A glutamate sits on an exposed strand of ketohydroxyglutarate aldolase from Actinokineospora, with an aspartate on one side and a valine on the other. This stretch, a neighbouring strand and a nearby helix offered an antibody Fv a mixture of charged and greasy surfaces. All structures and binding outcomes here came from computer prediction, and none was measured experimentally.

The target, possibly a single domain of the enzyme: MSEDPVERVLVVLADSGLARLPEVVAGLEAAGLRVDEVLDSVGVISGAVAVDAVSALAEVDGVEAIEPITTFQLPEPGSDVQ

The starting Fv: VH: QVQLTESGPGLVAPSQSLSITCTVSGFSLEFSQVHWVRQPPGKGLEWLVVIGSDDNKDYNSALKSRLSISKDNSKSQVFLKMNSLQTDDTAMYYCARGYAMDYWGQGTTLTVSS VL: DIELTQSPATLSVTPGDSVSLSCRASQSVSSFLHWYQQKSHESPRLLIKYANIRESGIPSRFSGSGSGTDFTLSINSVETEDFGMYFCQQNQTPPWTFGGGTKLEIK

Modelled complex:
């Protein structure tokens, strides 16, 4: 891993963030999130971010929590997980 | 700098299969998704498939039975296969990075002709 | 599938004119609507993401507006390098779909 390690995260949205979802997505991107999926029905955004930028994600208006995605020992059927 | 480069066979006979490769640099496939999009000559863009950073895949349902996608993170390559080619599969084929498709390759032309 | 209808199909203008290009979705895409420019013999280039966020490096004469089903790309004072095709694209609901495009051409 490089000296700027990258972490996969789930961004959990507050109700106020769900009401402004595209704005929150754009704010997260500006804070350094590489968005993978926007799951508006469950109120989460998945993606990757430099570890030292995780705190900036948490300060985006509409974000309730940032949760790391740290377990990949159970791949979905048909996927290659590494 | 982010780059995507497509490579493929150029000319293929009907009923055969397409295999094309997208080689990427300047980002990791472990942390970004890649799409395939095609454009027939003089026509608009058609989304084909995406492979996510976690190898999750989603397909254009109209083409799903003929498409497969895979990747090799260590080689920075994404592979598209399309079976049962017909002349109306003739198009420019692009790979593109990201949820909003912010970087595109230059494309590779596929001609399906006898 | 969500259909995106772009109008007009062709827009003929003189450099310096200001123009608006329309994209209408068959059902709401919220603000998950993006605009691309494609010049002759080139790949698409992202201009506007999430309806109204200009991509880095895109000139300020480009702007986007709208939400739900009706979206507009505006170009203030068209320059000669702006002629080409413009596509909208939605990623609210799979499959991702593109509009049919608007050709911006010199009058």
């Amino acid at each position: 891993m490089s000296e700027d390690p990258v972490e996969r995260v789930l961004v959990v949205l507050a109700d106020s963030g769900l009401a402004r979802l595209p704005e929150v997505v754009a704010g997260l991107e500006a804070a350094g999130l590489r968005v993978d999926e926007v799951l508006d029905s469950v109120g989460v955004i998945s993606g990757a971010v430099a570890v030292d930028a995780v705190s900036a994600l948490a300060e985006v208006d509409g974000v309730e929590a940032i949760e790391p995605i740290t377990t990949f020992q159970l791949p979905e059927p048909g996927s290659d997980v590494q | 700098q982010v780059q995507l480069t497509e490579s493929g066979p150029g000319l293929v006979a009907p009923s055969q299969s397409l295999s094309i490769t997208c080689t990427v640099s300047g980002f990791s496939l472990e942390f970004s998704q890649v799409h395939w999009v095609r454009q027939p000559p003089g026509k608009g863009l058609e989304w084909l498939v995406v492979i996510g950073s976690d190898d999750n895949k989603d397909y254009n349902s109209a083409l799903k039975s003929r498409l497969s996608i895979s990747k090799d993170n260590s080689k920075s390559q994404v592979f598209l296969k399309m079976n049962s080619l017909q002349t109306d599969d003739t198009a420019m084929y692009y790979c593109a990075r990201g949820y909003a498709m912010d970087y595109w390759g230059q494309g590779t032309t596929l001609t399906v002709s006898s | 599938d969500i259909e995106l209808t772009q109008s007009p199909a062709t827009l003929s203008v003189t450099p310096g004119d200001s123009v608006s290009l329309s994209c209408r979705a068959s059902q709401s895409v919220s603000s998950f609507l993006h605009w691309y420019q494609q010049k002759s013999h080139e790949s698409p280039r992202l201009l506007i993401k999430y309806a109204n966020i200009r991509e880095s490096g895109i000139p300020s004469r480009f702007s986007g507006s709208g939400s739900g089903t009706d979206f507009t790309l505006s170009i203030n004072s068209v320059e000669t390098e702006d002629f080409g095709m413009y596509f909208c694209q939605q990623n609210q609901t799979p499959p991702w779909t593109f509009g049919g495009g608007t050709k911006l051409e010199i009058k």

H: and L: mark the heavy and light chains, each numbered sequentially, and residues without a prefix belong to the target. The starting Fv, which had no reliable modelled pose, served as the initial lead.

The first variant, H:F31D, replaced an aromatic ring in CDR-H1 with a small acid. The old ring had no assignable contacts, and the modelled interface deteriorated. With the placement still uncertain, there was no structural explanation.

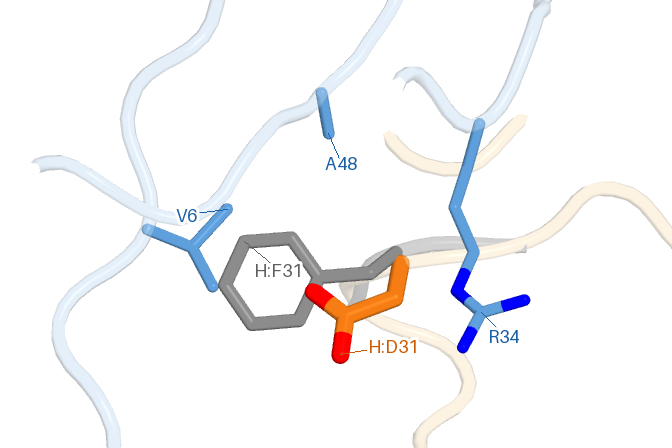
H:F31D near Val6, Arg34 and Ala48, with the old binder overlaid on the new pose, the old side chain gray, the new one orange and the target blue. In every panel, a dashed line is a polar contact in that particular model; the text goes by what most predictions agree on, which may be fewer bonds.

L:S31G/L:Y50I removed a hydroxyl from CDR-L1 and an aromatic ring from CDR-L2, neither with a known partner. The prediction scored below the starting design. It also failed to settle on a pose, leaving the cause open.

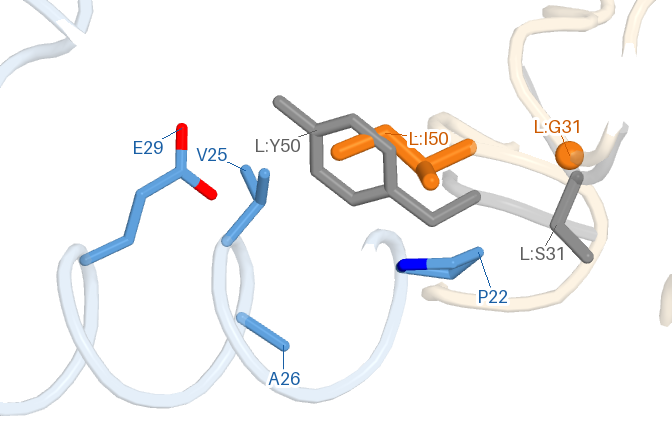
L:S31G/L:Y50I with target Pro22, Val25, Ala26 and Glu29.

H:S32Y/H:Y99H enlarged a CDR-H1 side chain and shrank one in CDR-H3, again without established contacts. The pair was computed to be unfavorable, and the Fv remained too poorly placed to say why.

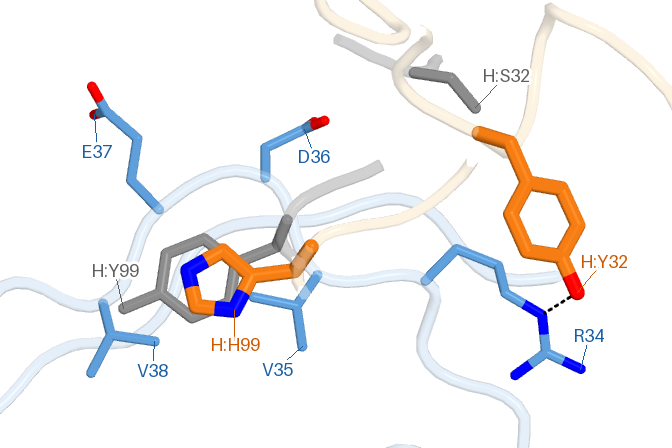
H:S32Y/H:Y99H beside the target strand from Arg34 to Val38.

L:Q92N shortened an amide in CDR-L3, also with no known partner, by one carbon. The modelled interface improved, and this variant became the current lead. A pose could now be read, but L:Asn92 made no consistent contact in it, so any benefit was presumably indirect, perhaps through loop shape.

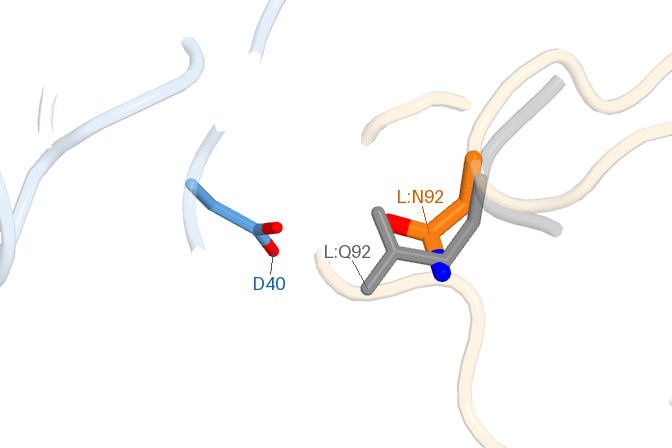
L:Q92N with target Asp40.

H:R97K changed the base of CDR-H3, where the arginine lay close to the similarly charged Arg34. The prediction scored far below the current lead, and the pose dissolved. Lysine keeps the positive charge, so repulsion is an unlikely explanation. The arginine's broad guanidinium group may have been supporting the loop.

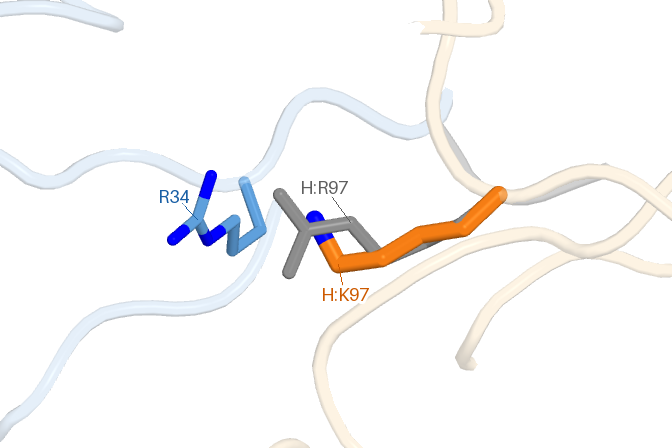
H:R97K near Arg34, overlaid on the earlier design's pose.

L:F32W enlarged a CDR-L1 ring that rested against Leu21, Pro22 and Val25 on the target helix. This was computed to be favorable and was carried forward. The tryptophan kept Leu21 and Val25 and exchanged Pro22 for Val38, while L:Tyr50 took up Pro22 and H:Ser53 gained a backbone hydrogen bond to Arg8. The larger ring probably suited the site because it spanned the hydrophobic surface between helix and strand.

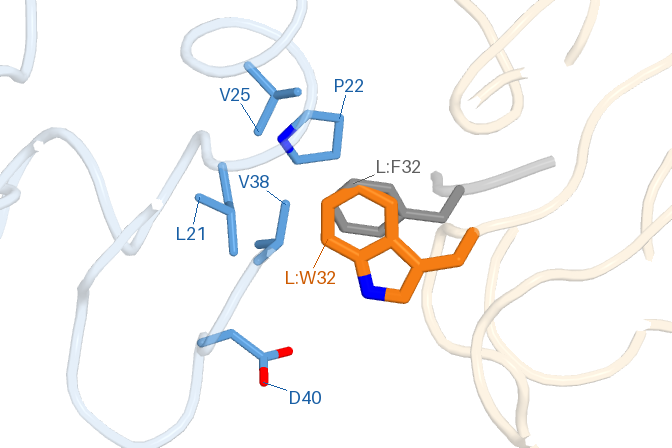
L:F32W among Leu21, Pro22, Val25, Val38 and Asp40.

H:S53N put an amide in place of the CDR-H2 serine that bonded to Arg8 through its backbone and also hydrogen-bonded to Asp36. The modelled interface deteriorated sharply, and no dependable pose remained. Asparagine can form hydrogen bonds too, but its extra bulk may not have fitted between these residues.

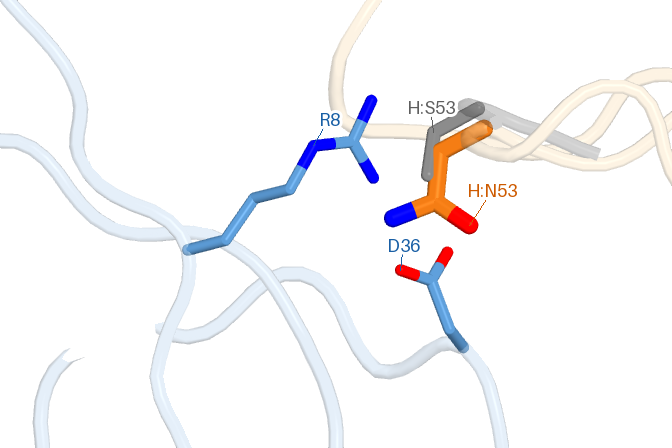
H:S53N beside Arg8 and Asp36, overlaid on the earlier design's pose.

H:Y99R/L:S31D introduced charges where the tyrosine had lain across Val35, Asp36 and Val38 and the serine had touched Pro22. The result was computed to be strongly unfavorable, with the Fv losing its defined position. Burying charge against valines or proline is plausibly costly, though either substitution could have been responsible.

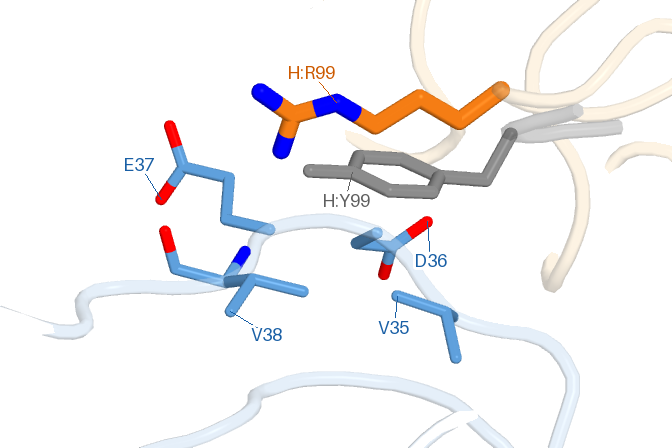
H:Y99R along Val35 to Val38, overlaid on the earlier design's pose.

H:S53Y/L:Y50L altered the serine at Arg8 and Asp36 together with a tyrosine that covered Pro22, Val25, Ala26 and Glu29 and hydrogen-bonded to that glutamate. In the model, it scored far below the current lead and could not be reliably placed. Crowding at H:53 would fit the asparagine result, but leucine's inability to bond with Glu29 may also have mattered.

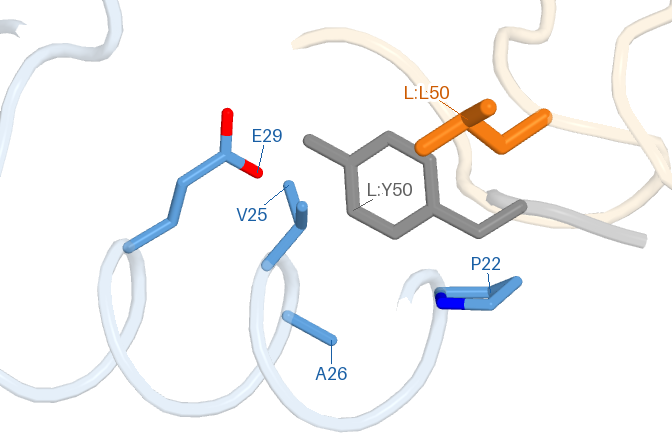
L:Y50L facing Pro22, Val25, Ala26 and Glu29.

H:G52Q/L:P94Y added larger, polar side chains to CDR-H2 and CDR-L3, where neither old residue had a lasting contact. The modelled interface improved, and both substitutions joined the current lead. H:Gln52 only grazed Asp36 and Glu37, and L:Tyr94 had no persistent partner, so the contacts did little to explain the gain.

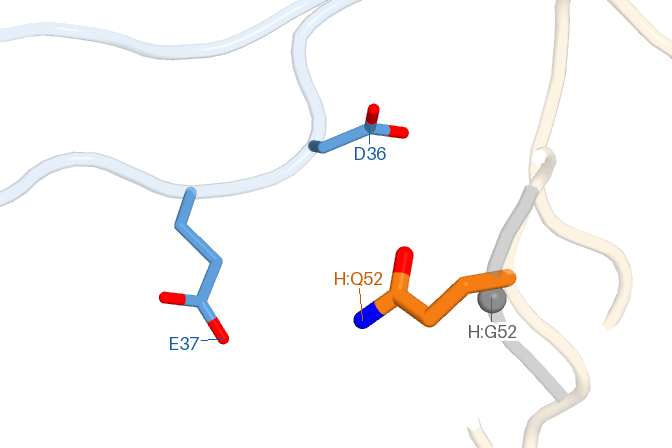
H:G52Q next to Asp36 and Glu37.

H:S53N returned in this new background, where the serine hydrogen-bonded to Arg8 and Asp36 and retained its backbone bond to Arg8. The prediction scored far below the current lead. The pose was lost again, strengthening the inference that this spot had room only for a small side chain.

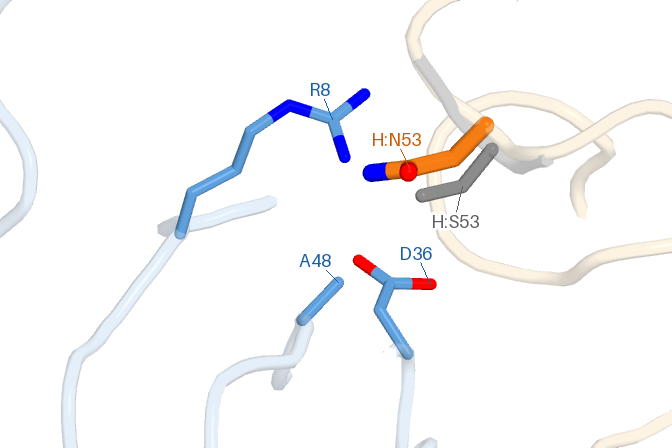
H:S53N with Arg8, Asp36 and Ala48, overlaid on the earlier design's pose.

H:S32N/L:W96R replaced a serine that just brushed Arg34 and a CDR-L3 tryptophan with no regular target contact. The combination was computed to be favorable and became the current lead. H:Asn32 settled against Arg34, and L:Arg96 formed a salt bridge with Glu37. Elsewhere, H:Asp54 met Arg8 and H:Tyr99 gained contact with Glu37 and a hydrogen bond to the Val38 backbone, while L:Tyr50 left Ala26. Pairing the glutamate's charge is an appealing explanation, although neither substitution was tested alone.

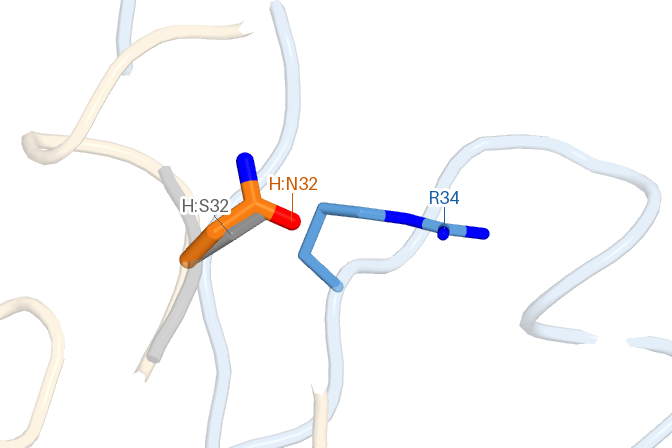
H:S32N against Arg34.

H:D54L/L:R96F put hydrophobic side chains in place of the aspartate lying against Arg8 and the arginine paired with Glu37. The modelled interface deteriorated badly. Leucine still touched Arg8, but phenylalanine found no stable partner and the pose shifted. H:Phe31 lost Val49 and Ala50, and H:Gln33 lost its bond to the Val35 backbone. Removing complementary charges probably contributed, though their shares could not be separated.

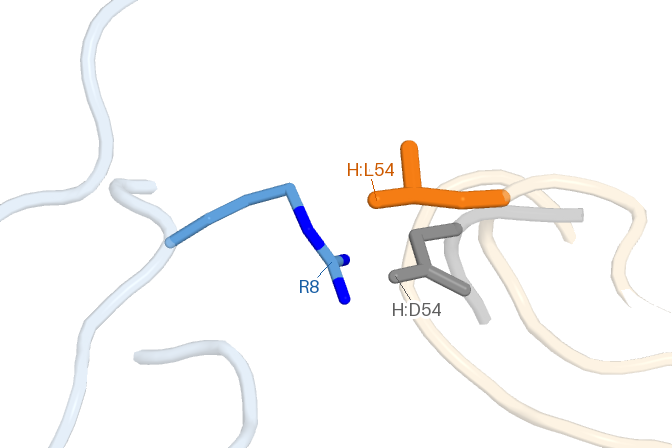
H:D54L beside Arg8.

L:S31M/L:Y50H changed a serine at the edge of Pro22 and the tyrosine that covered Pro22, Val25 and Glu29 and bonded to the glutamate. This prediction scored below the current lead. Methionine packed against Pro22, and histidine kept Pro22, Val25 and the hydrogen bond, but no longer packed against Glu29. L:Ser30 gained a bond to Asp40, while H:Tyr99 lost its bond to the Val38 backbone. H:Asp54 approached the like-charged Asp36 as H:Asp58 moved away from Glu37. Thinner coverage of the helix, or these wider adjustments, may have outweighed the gains.

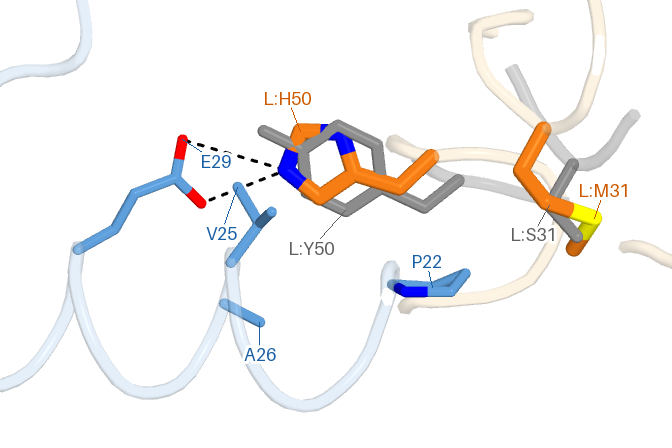
L:S31M/L:Y50H with Pro22, Val25, Ala26 and Glu29.

H:F31N/H:Q33K replaced the ring nestled among Val6, Arg34, Val49 and Ala50 and the glutamine that bonded to the backbone of Val35 and Asp36. The pair was computed to be very unfavorable. Asparagine reached only Val6 and Arg34. Lysine held on to Asp36 and formed a salt bridge with Glu37, but lost Val35. The pose shifted, breaking the backbone-mediated bonds from H:Glu30 and H:Ser53 to Arg8 and from H:Tyr99 to Val38. A new salt bridge apparently could not make up for the lost packing and hydrogen bonds.

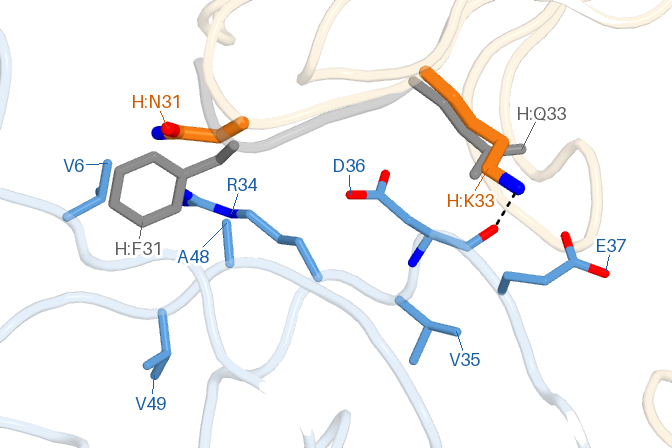
H:F31N/H:Q33K near Val6, Arg34 to Glu37, Ala48 and Val49.

The best design overall combined H:S32N/H:G52Q with L:F32W/L:Q92N/L:P94Y/L:W96R. Its predicted interface scored far above the start, though it was modelled with only moderate confidence.

Its sequences: VH: QVQLTESGPGLVAPSQSLSITCTVSGFSLEFNQVHWVRQPPGKGLEWLVVIQSDDNKDYNSALKSRLSISKDNSKSQVFLKMNSLQTDDTAMYYCARGYAMDYWGQGTTLTVSS VL: DIELTQSPATLSVTPGDSVSLSCRASQSVSSWLHWYQQKSHESPRLLIKYANIRESGIPSRFSGSGSGTDFTLSINSVETEDFGMYFCQQNNTYPRTFGGGTKLEIK

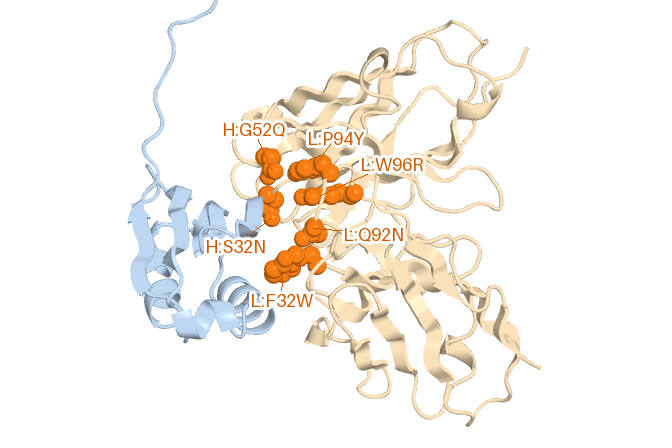
The final complex, with the target pale blue, the binder pale orange and the side chains that differ from the start as orange spheres.

The predictions favor a binder that answers the central strand with polar groups. Glu37 was met by a positive charge at L:Arg96 and, in the final model, by hydrogen bonds from H:Gln52 and L:Tyr94. H:Gln33 and H:Tyr99 bonded to the strand's backbone, while the small hydroxyl-bearing H:Ser53 linked Arg8 and Asp36, with the acidic H:Asp54 alongside Arg8.

Around that core, the models favor aromatic rings: H:Phe31 at Val6, Val49 and Ala50, H:Tyr99 along the strand, and L:Trp32 across Leu21, Val25 and Val38, where it also bonded to Asp40. On the helix, L:Tyr50 and L:Ile53 supplied packing, with the tyrosine and framework L:Lys49 engaging Glu29. Of these rings, only the tryptophan was tested in isolation.

The predictions argue against enlarging H:Ser53 or exchanging H:Arg97 for lysine, despite the like charge nearby. Less certainly, because the evidence came mostly from paired substitutions, they also discourage shrinking or charging the aromatic contacts and making the partners of Arg8 and Glu37 hydrophobic.